Designing a nanobody against a cytidylate kinase-like protein

The target is a cytidylate kinase-like family protein from Eubacteriales: MKARTITISRQYGSGGHEVAKKLSEALGLPCYDNEVISLAAKESGAQLWEFQMAENLRDTNFIYNLSMIAPHSDIQEEPYSVKLFRAQSEAMAELAGRGPAVFVGRCGNFVLRQDPEAVHFFICGSLTKRTERAVAQYGLAERGAQREVDRVDRQRAAYYGVNTNWRWGDGSYYDLVINTDRLGVDGAVATILDYLNQLE

The starting binder is a 119-residue nanobody: QVQLQESGGGLVQAGGSLRLSCAASGSVSSIIATGWYRQAPGKEREFVAAIDTKGNTTYRDSVKGRFTISRDNAKNTVYLQMNSLKPEDTAVYYCAALTYFGYDFLDYWGQGTQVTVSS

A model of the two together, with the target as the first chain:
Amino acid sequence: MKARTITISRQYGSGGHEVAKKLSEALGLPCYDNEVISLAAKESGAQLWEFQMAENLRDTNFIYNLSMIAPHSDIQEEPYSVKLFRAQSEAMAELAGRGPAVFVGRCGNFVLRQDPEAVHFFICGSLTKRTERAVAQYGLAERGAQREVDRVDRQRAAYYGVNTNWRWGDGSYYDLVINTDRLGVDGAVATILDYLNQLE
Amino acid sequence: QVQLQESGGGLVQAGGSLRLSCAASGSVSSIIATGWYRQAPGKEREFVAAIDTKGNTTYRDSVKGRFTISRDNAKNTVYLQMNSLKPEDTAVYYCAALTYFGYDFLDYWGQGTQVTVSS
Repeated sequence: MKARTITISRQYGSGGHEVAKKLSEALGLPCYDNEVISLAAKESGAQLWEFQMAENLRDTNFIYNLSMIAPHSDIQEEPYSVKLFRAQSEAMAELAGRGPAVFVGRCGNFVLRQDPEAVHFFICGSLTKRTERAVAQYGLAERGAQREVDRVDRQRAAYYGVNTNWRWGDGSYYDLVINTDRLGVDGAVATILDYLNQLE
Repeated sequence: QVQLQESGGGLVQAGGSLRLSCAASGSVSSIIATGWYRQAPGKEREFVAAIDTKGNTTYRDSVKGRFTISRDNAKNTVYLQMNSLKPEDTAVYYCAALTYFGYDFLDYWGQGTQVTVSS
């Protein structure tokens, strides 16, 4: 099987992160999530948690940068969220340049869209099954868990849409979309491995 | 999962000081960073300051040197000391906590507290 870069996008509670970890192990490839934002923080001077908050706390009420009103040396100032996304994208491209890898989230299917060898997956599930996983395995309190799961996905969709102008989870932006309700994490991994094998 | 309660807002004259408090309850052990955002009428919400569980702090440039964020671990409370206040600091101030559950980060917000700085 030819070593290829893989991006895994996912709904919260779908098991997508577990899928990515198991793929990394099965293929002998590094799995990047926090390393992307660690590198981005180093290069931009921003703190690690700012990247984490930007993804989950994306302020949909965009703050107009006063630099557009200040005509001197601030002409190059851009919204802070754009700076963070650029830094994260550059870090992802840097890590992808080191060799085949598995990338989790962070708009990876968009950032690496020009790599003809990269393969892009979206991992989903029913709200019911995703909520069950979040409560049983992730420690969310059962009361209100379904609302929390849905809220996280809405924030992800908004973040993705603002930064890419693509629709999060639209099947046309992925090589395969896998629902884990029936197959579980292990079945999704097996399916992805079969897909990759068909490519060569 | 996490509840946040802000307090300490009010009316103050320019040059004055206020201290905001954000008390956390619920799944507080999941919190990895707590911060303050503010929103003035007709404007978008903007970052002010944040502190993580290791004590690292970050500030918006316009408040550096005037505002100090700190935490009291025993009380699960984060403070924002606001000195040399300006009319431009007038806003509703929101506390936000970033938590970690199941390989993903979740955010929680308080209801907000009004800060008004008069000339």

The target's site offers nonpolar surface at W49 and M53 and around Y12, L140 and V152, alongside charged R10, E148, R151 and R156. The binder meets it mainly through CDR3. Numbering runs sequentially along each chain, without an antibody scheme. All structures and outcomes here are computed, not measured, and real binding may differ.

Problem. Which direction does predicted binding move with A33L and Y108N?

Solution. Steeply downward. A33 in CDR1 rests against target W49, and Y108 in CDR3 against target E148. Leucine may crowd the first contact and asparagine fall short of the second, but the variant has no reliable pose to inspect.

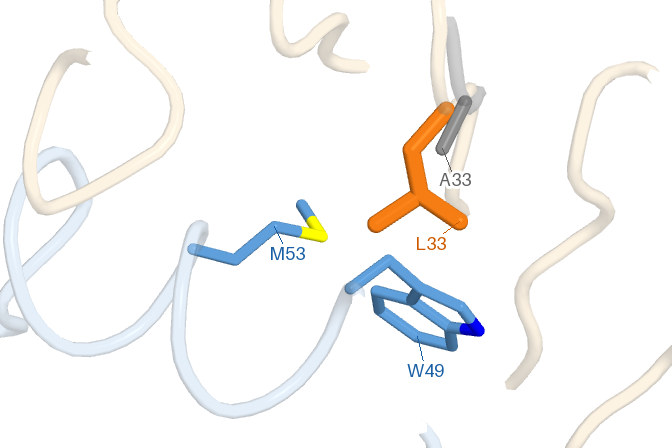
A33L is overlaid on the earlier pose near target W49 and M53, with the old side chain gray, the new orange and target residues blue. Only one of the repeated predictions is pictured each time, with dashes for its possible hydrogen bonds; the text follows the consensus of the predictions, so the two can differ.

Problem. Do Y103N, D107H and Y108V give better predicted affinity than the working design, still our starting sequence?

Solution. No, far poorer. Originally, Y103 lies against target H17, E18 and Y138, while D107 forms a salt bridge with target R151. CDR3 gives up two tyrosines and a charge together, and the binder cannot be placed with confidence.

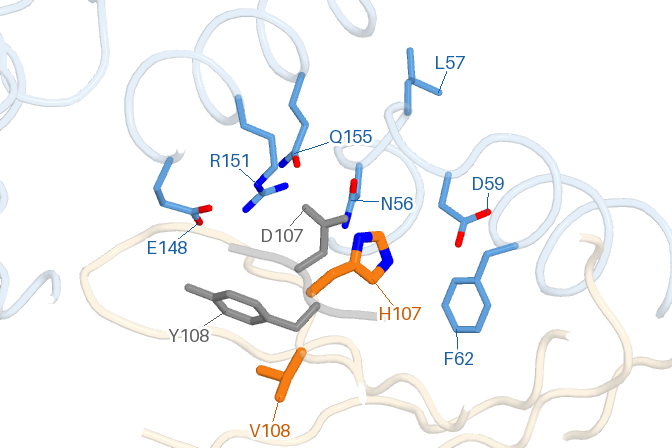
D107H and Y108V appear with target N56, E148, R151 and Q155.

Problem. Does modelled binding survive T58Y, F101T and D104W intact?

Solution. No, it weakens greatly, leaving no dependable pose. T58 in CDR2 normally touches target Q47 and W49. In CDR3, F101 covers target G139 and L140, and D104 pairs with target R10 and R156. Bulky tryptophan may suit those arginines poorly.

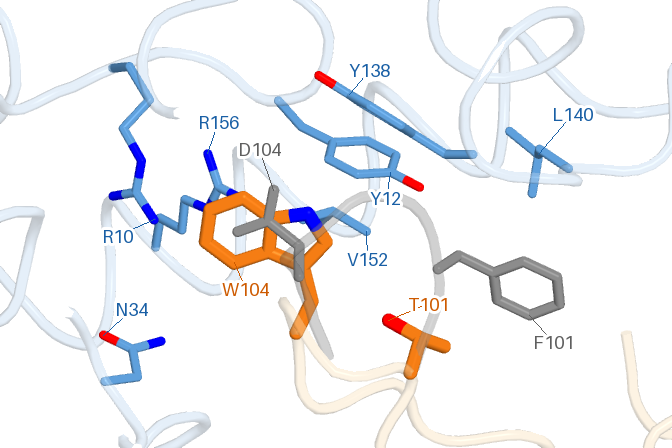
D104W and F101T appear with target R10, Y12, L140 and R156.

Problem. Tell me, what do I32M, A33V and D104E do to predicted affinity?

Solution. They lower it sharply. I32 in CDR1 only grazes target Q52. Valine adds bulk beside target W49, and glutamate keeps its charge but may overreach the arginines. With the new pose uncertain, these remain guesses.

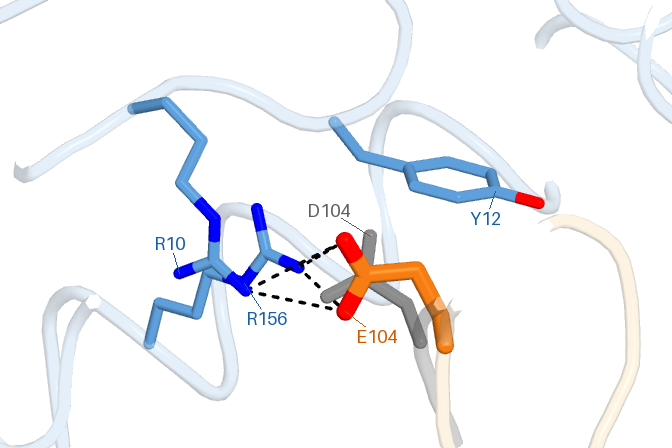
D104E appears with target R10, Y12 and R156.

Problem. Which way does computed binding move with T58D and F105Y?

Solution. Upward, and this becomes the working design. In CDR3, Y105 keeps the ring contact with target Q52 and adds hydrogen bonds to target N34 and Q52. D58 retains target Q47, leaves target W49 and approaches the like charge of target E50. The new hydroxyl seems the likelier benefit, though neither replacement is tested alone.

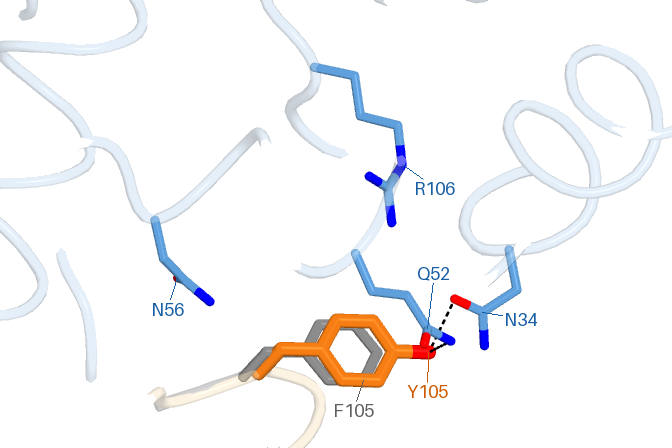
F105Y appears with target N34, Q52 and N56.

Problem. Do Y103Q and L106Y give better expected affinity than the working design has?

Solution. No, much poorer, and no trustworthy pose emerges. L106 in CDR3 fits against target Y12 and V152, where tyrosine may be too large. Glutamine meanwhile removes the ring beside target H17 and E18.

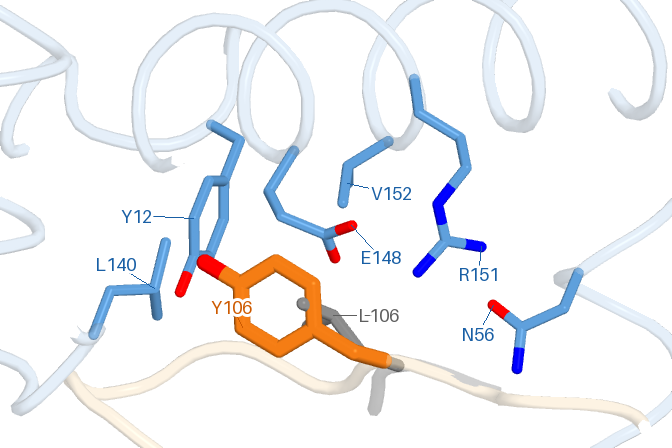
L106Y is overlaid on the earlier pose near target Y12 and V152.

Problem. Does predicted binding come through L98T and D107Q intact?

Solution. No, it weakens. L98 in CDR3 presses against target Q52 and M53, which the smaller threonine merely brushes. Q107 loses the bonds to target R151 and Q155. New contacts between framework E44 and target Y80 apparently fail to compensate.

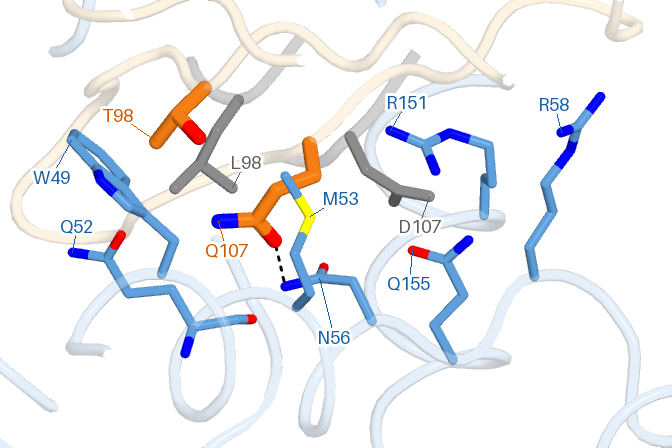
D107Q and L98T appear with target Q52, M53, R151 and Q155.

Problem. What do I32V, A33S and T99S do to modelled affinity?

Solution. They raise it, and all three enter the working design. S33 touches target W49 as alanine does, while binder positions 32 and 99 make no lasting target contact before or after. Framework F47 gains target Q47, and Y105 loses its bond to target N34. These contacts do not clearly explain the gain.

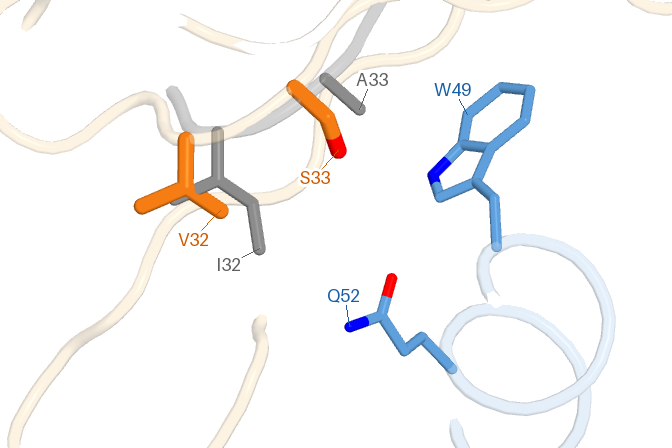
A33S and I32V appear with target W49 and Q52.

Problem. Which direction does expected binding take with L98I and D104L?

Solution. Far downward. I98 keeps target M53 but loses target W49 and Q52. L104 touches target Y12 and V152 but offers target R10 and R156 no polar partner, a plausible cost. Framework packing also recedes.

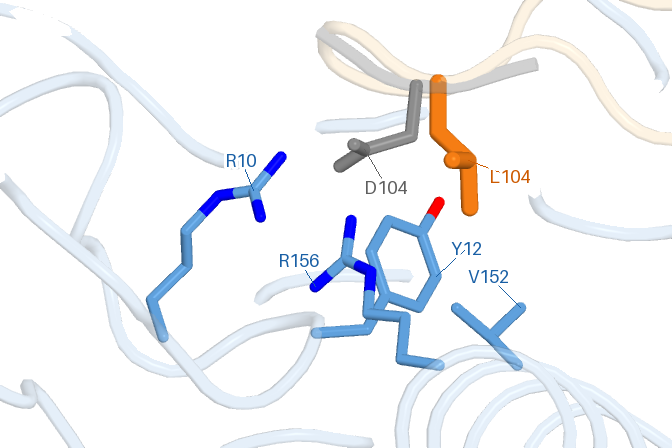
D104L appears with target R10, Y12, V152 and R156.

Problem. Do F101V and D107P improve on the working design's predicted affinity?

Solution. No, it is about equal, and neither is kept. Both positions preserve their backbone hydrogen bonds, V101 to target Y12 and P107 to target R151, along with most of their packing. Proline loses the salt bridge and the bond to target Q155, suggesting that these are dispensable here.

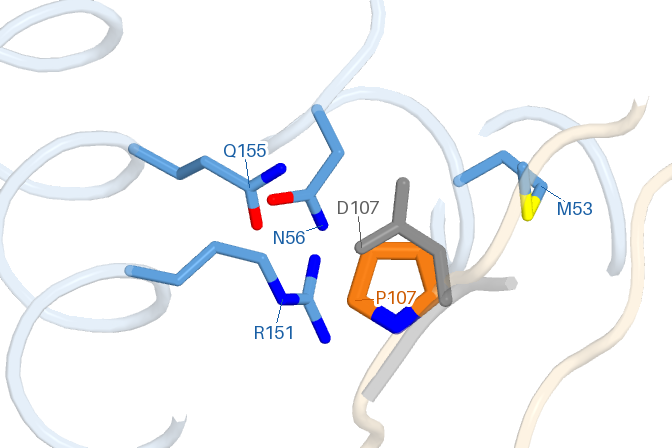
D107P appears with target M53, N56, R151 and Q155.

Problem. Does computed binding survive D58F and Y108F intact?

Solution. No, it weakens greatly. Lacking the hydroxyl, F108 loses the hydrogen bond that Y108 now makes to target E148 and only skims the surface. F58 reaches target W49, but binder A50 loses that contact and binder F47 leaves target Q47 and E50. Either replacement could be responsible.

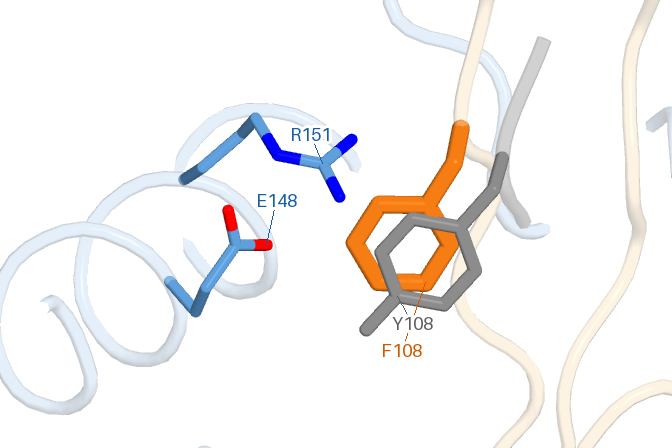
Y108F appears with target E148 and R151.

Problem. Tell me, what do D107I and Y108R do to expected affinity?

Solution. They lower it steeply. I107 keeps the same contacts as the tolerated proline, which casts suspicion on R108. That arginine forms a salt bridge with target E148 but sits near target R151, where repulsion may outweigh the attraction.

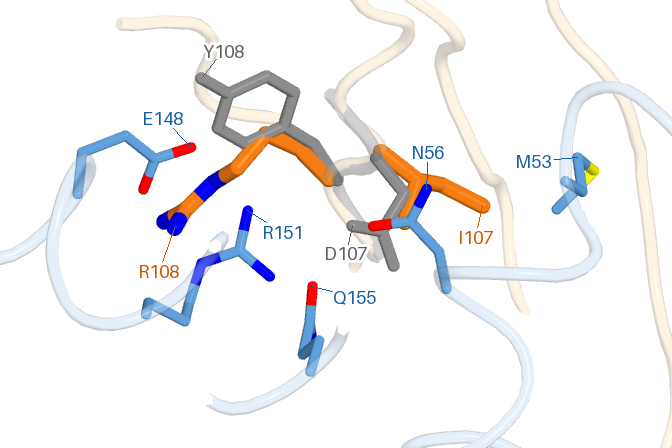
D107I and Y108R appear with target M53, N56, E148 and R151.

Problem. Where does predicted binding go with A96M, F101H and Y103Q?

Solution. Sharply downward. A96, at the base of CDR3, touches target W49, whereas methionine finds no stable contact. Q103 keeps target H17 but loses target E18 and K21. H101 adds a hydrogen bond to the backbone of target Y138, seemingly too little to repay the lost packing.

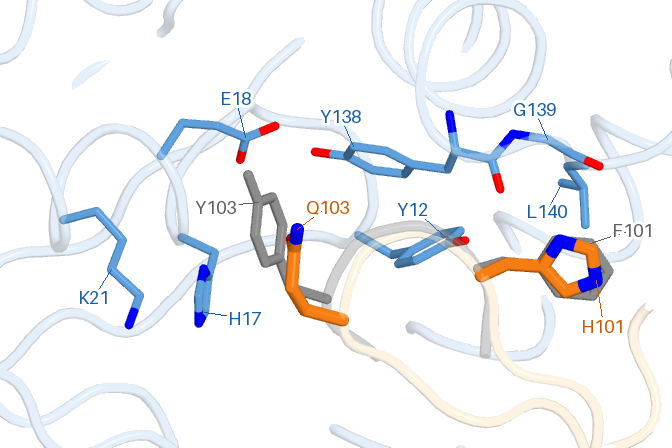
F101H and Y103Q appear with target H17, E18, K21 and Y138.

Problem. Do D58T and Y105F give better modelled affinity than the working design has?

Solution. No, poorer. Both restore starting residues. T58 still touches target Q47, while F105 lies against target Q52 without the hydrogen bond. This again suggests a useful hydroxyl, although the two positions once more change together.

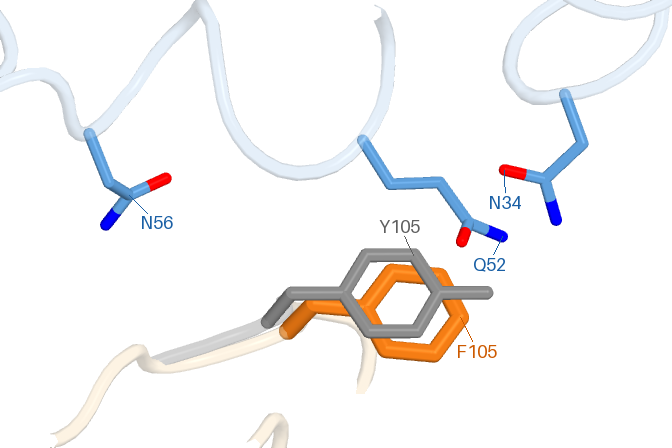
Y105F appears with target N34, Q52 and N56.

Problem. Does expected binding survive A50Y and D104Q intact?

Solution. Yes, about intact, though the working design stays as it is. Y50 in CDR2 keeps alanine's contact with target W49. Q104 gives up the salt bridges but hydrogen-bonds to target R156, so a neutral polar partner may suffice. The pose also shifts and sheds framework contacts, which complicates the comparison.

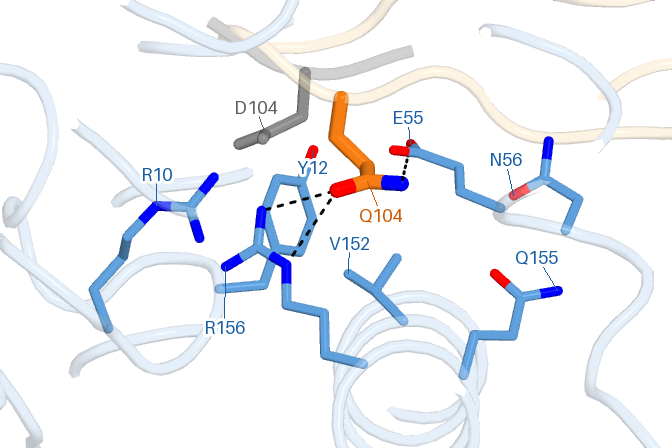
D104Q appears with target R10, Y12, V152 and R156.

Problem. What do A96I and Y108D do to computed affinity?

Solution. They lower it greatly. I96 keeps target W49 and adds target M53, but D108 replaces a hydrogen-bonding ring with a negative charge beside target E148. Repulsion and lost packing are plausible causes.

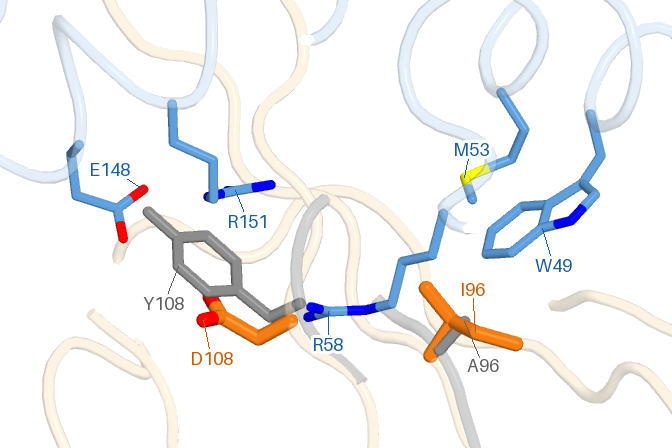
A96I and Y108D appear with target W49, M53, E148 and R151.

The best design overall carries I32V, A33S, T58D, T99S and F105Y: QVQLQESGGGLVQAGGSLRLSCAASGSVSSIVSTGWYRQAPGKEREFVAAIDTKGNTDYRDSVKGRFTISRDNAKNTVYLQMNSLKPEDTAVYYCAALSYFGYDYLDYWGQGTQVTVSS

It is predicted to bind far better than the start, with moderate confidence in the modelled interface.

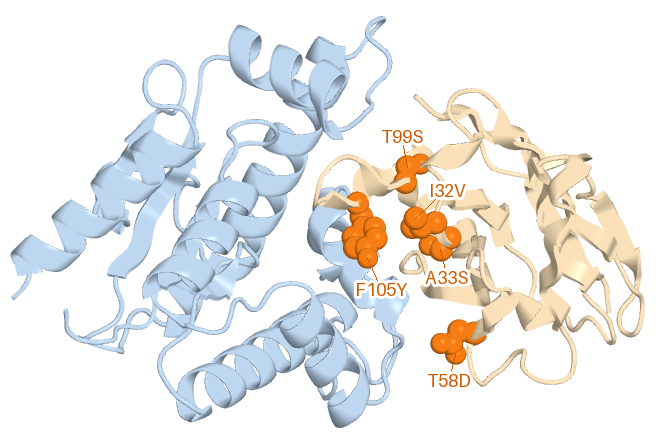
The final complex shows the target in pale blue, the binder in pale orange and side chains that differ from the start as orange spheres.

What does this target want from a binder? Since every variant combines replacements, the preferences at single positions are inferences. The predictions favor an interface carried by CDR3, with tyrosines at 103 against target H17, E18 and K21, at 105 bonding to target Q52, and at 108 bonding to target E148. They favor leucines at 98, against target W49 and M53, and at 106, against target Y12 and V152. Small residues at binder positions 33 and 96 suit target W49, which framework Y37 and F47 also touch.

Facing the target's arginines, binder position 104 favors aspartate, with glutamine tolerated alongside A50Y. Binder positions 101 and 107 accept valine and proline together, with their backbone hydrogen bonds preserved. The predictions argue against tryptophan, leucine or even glutamate at 104, and against replacing Y103 or Y108: every variant lacking either tyrosine is expected to bind far more weakly.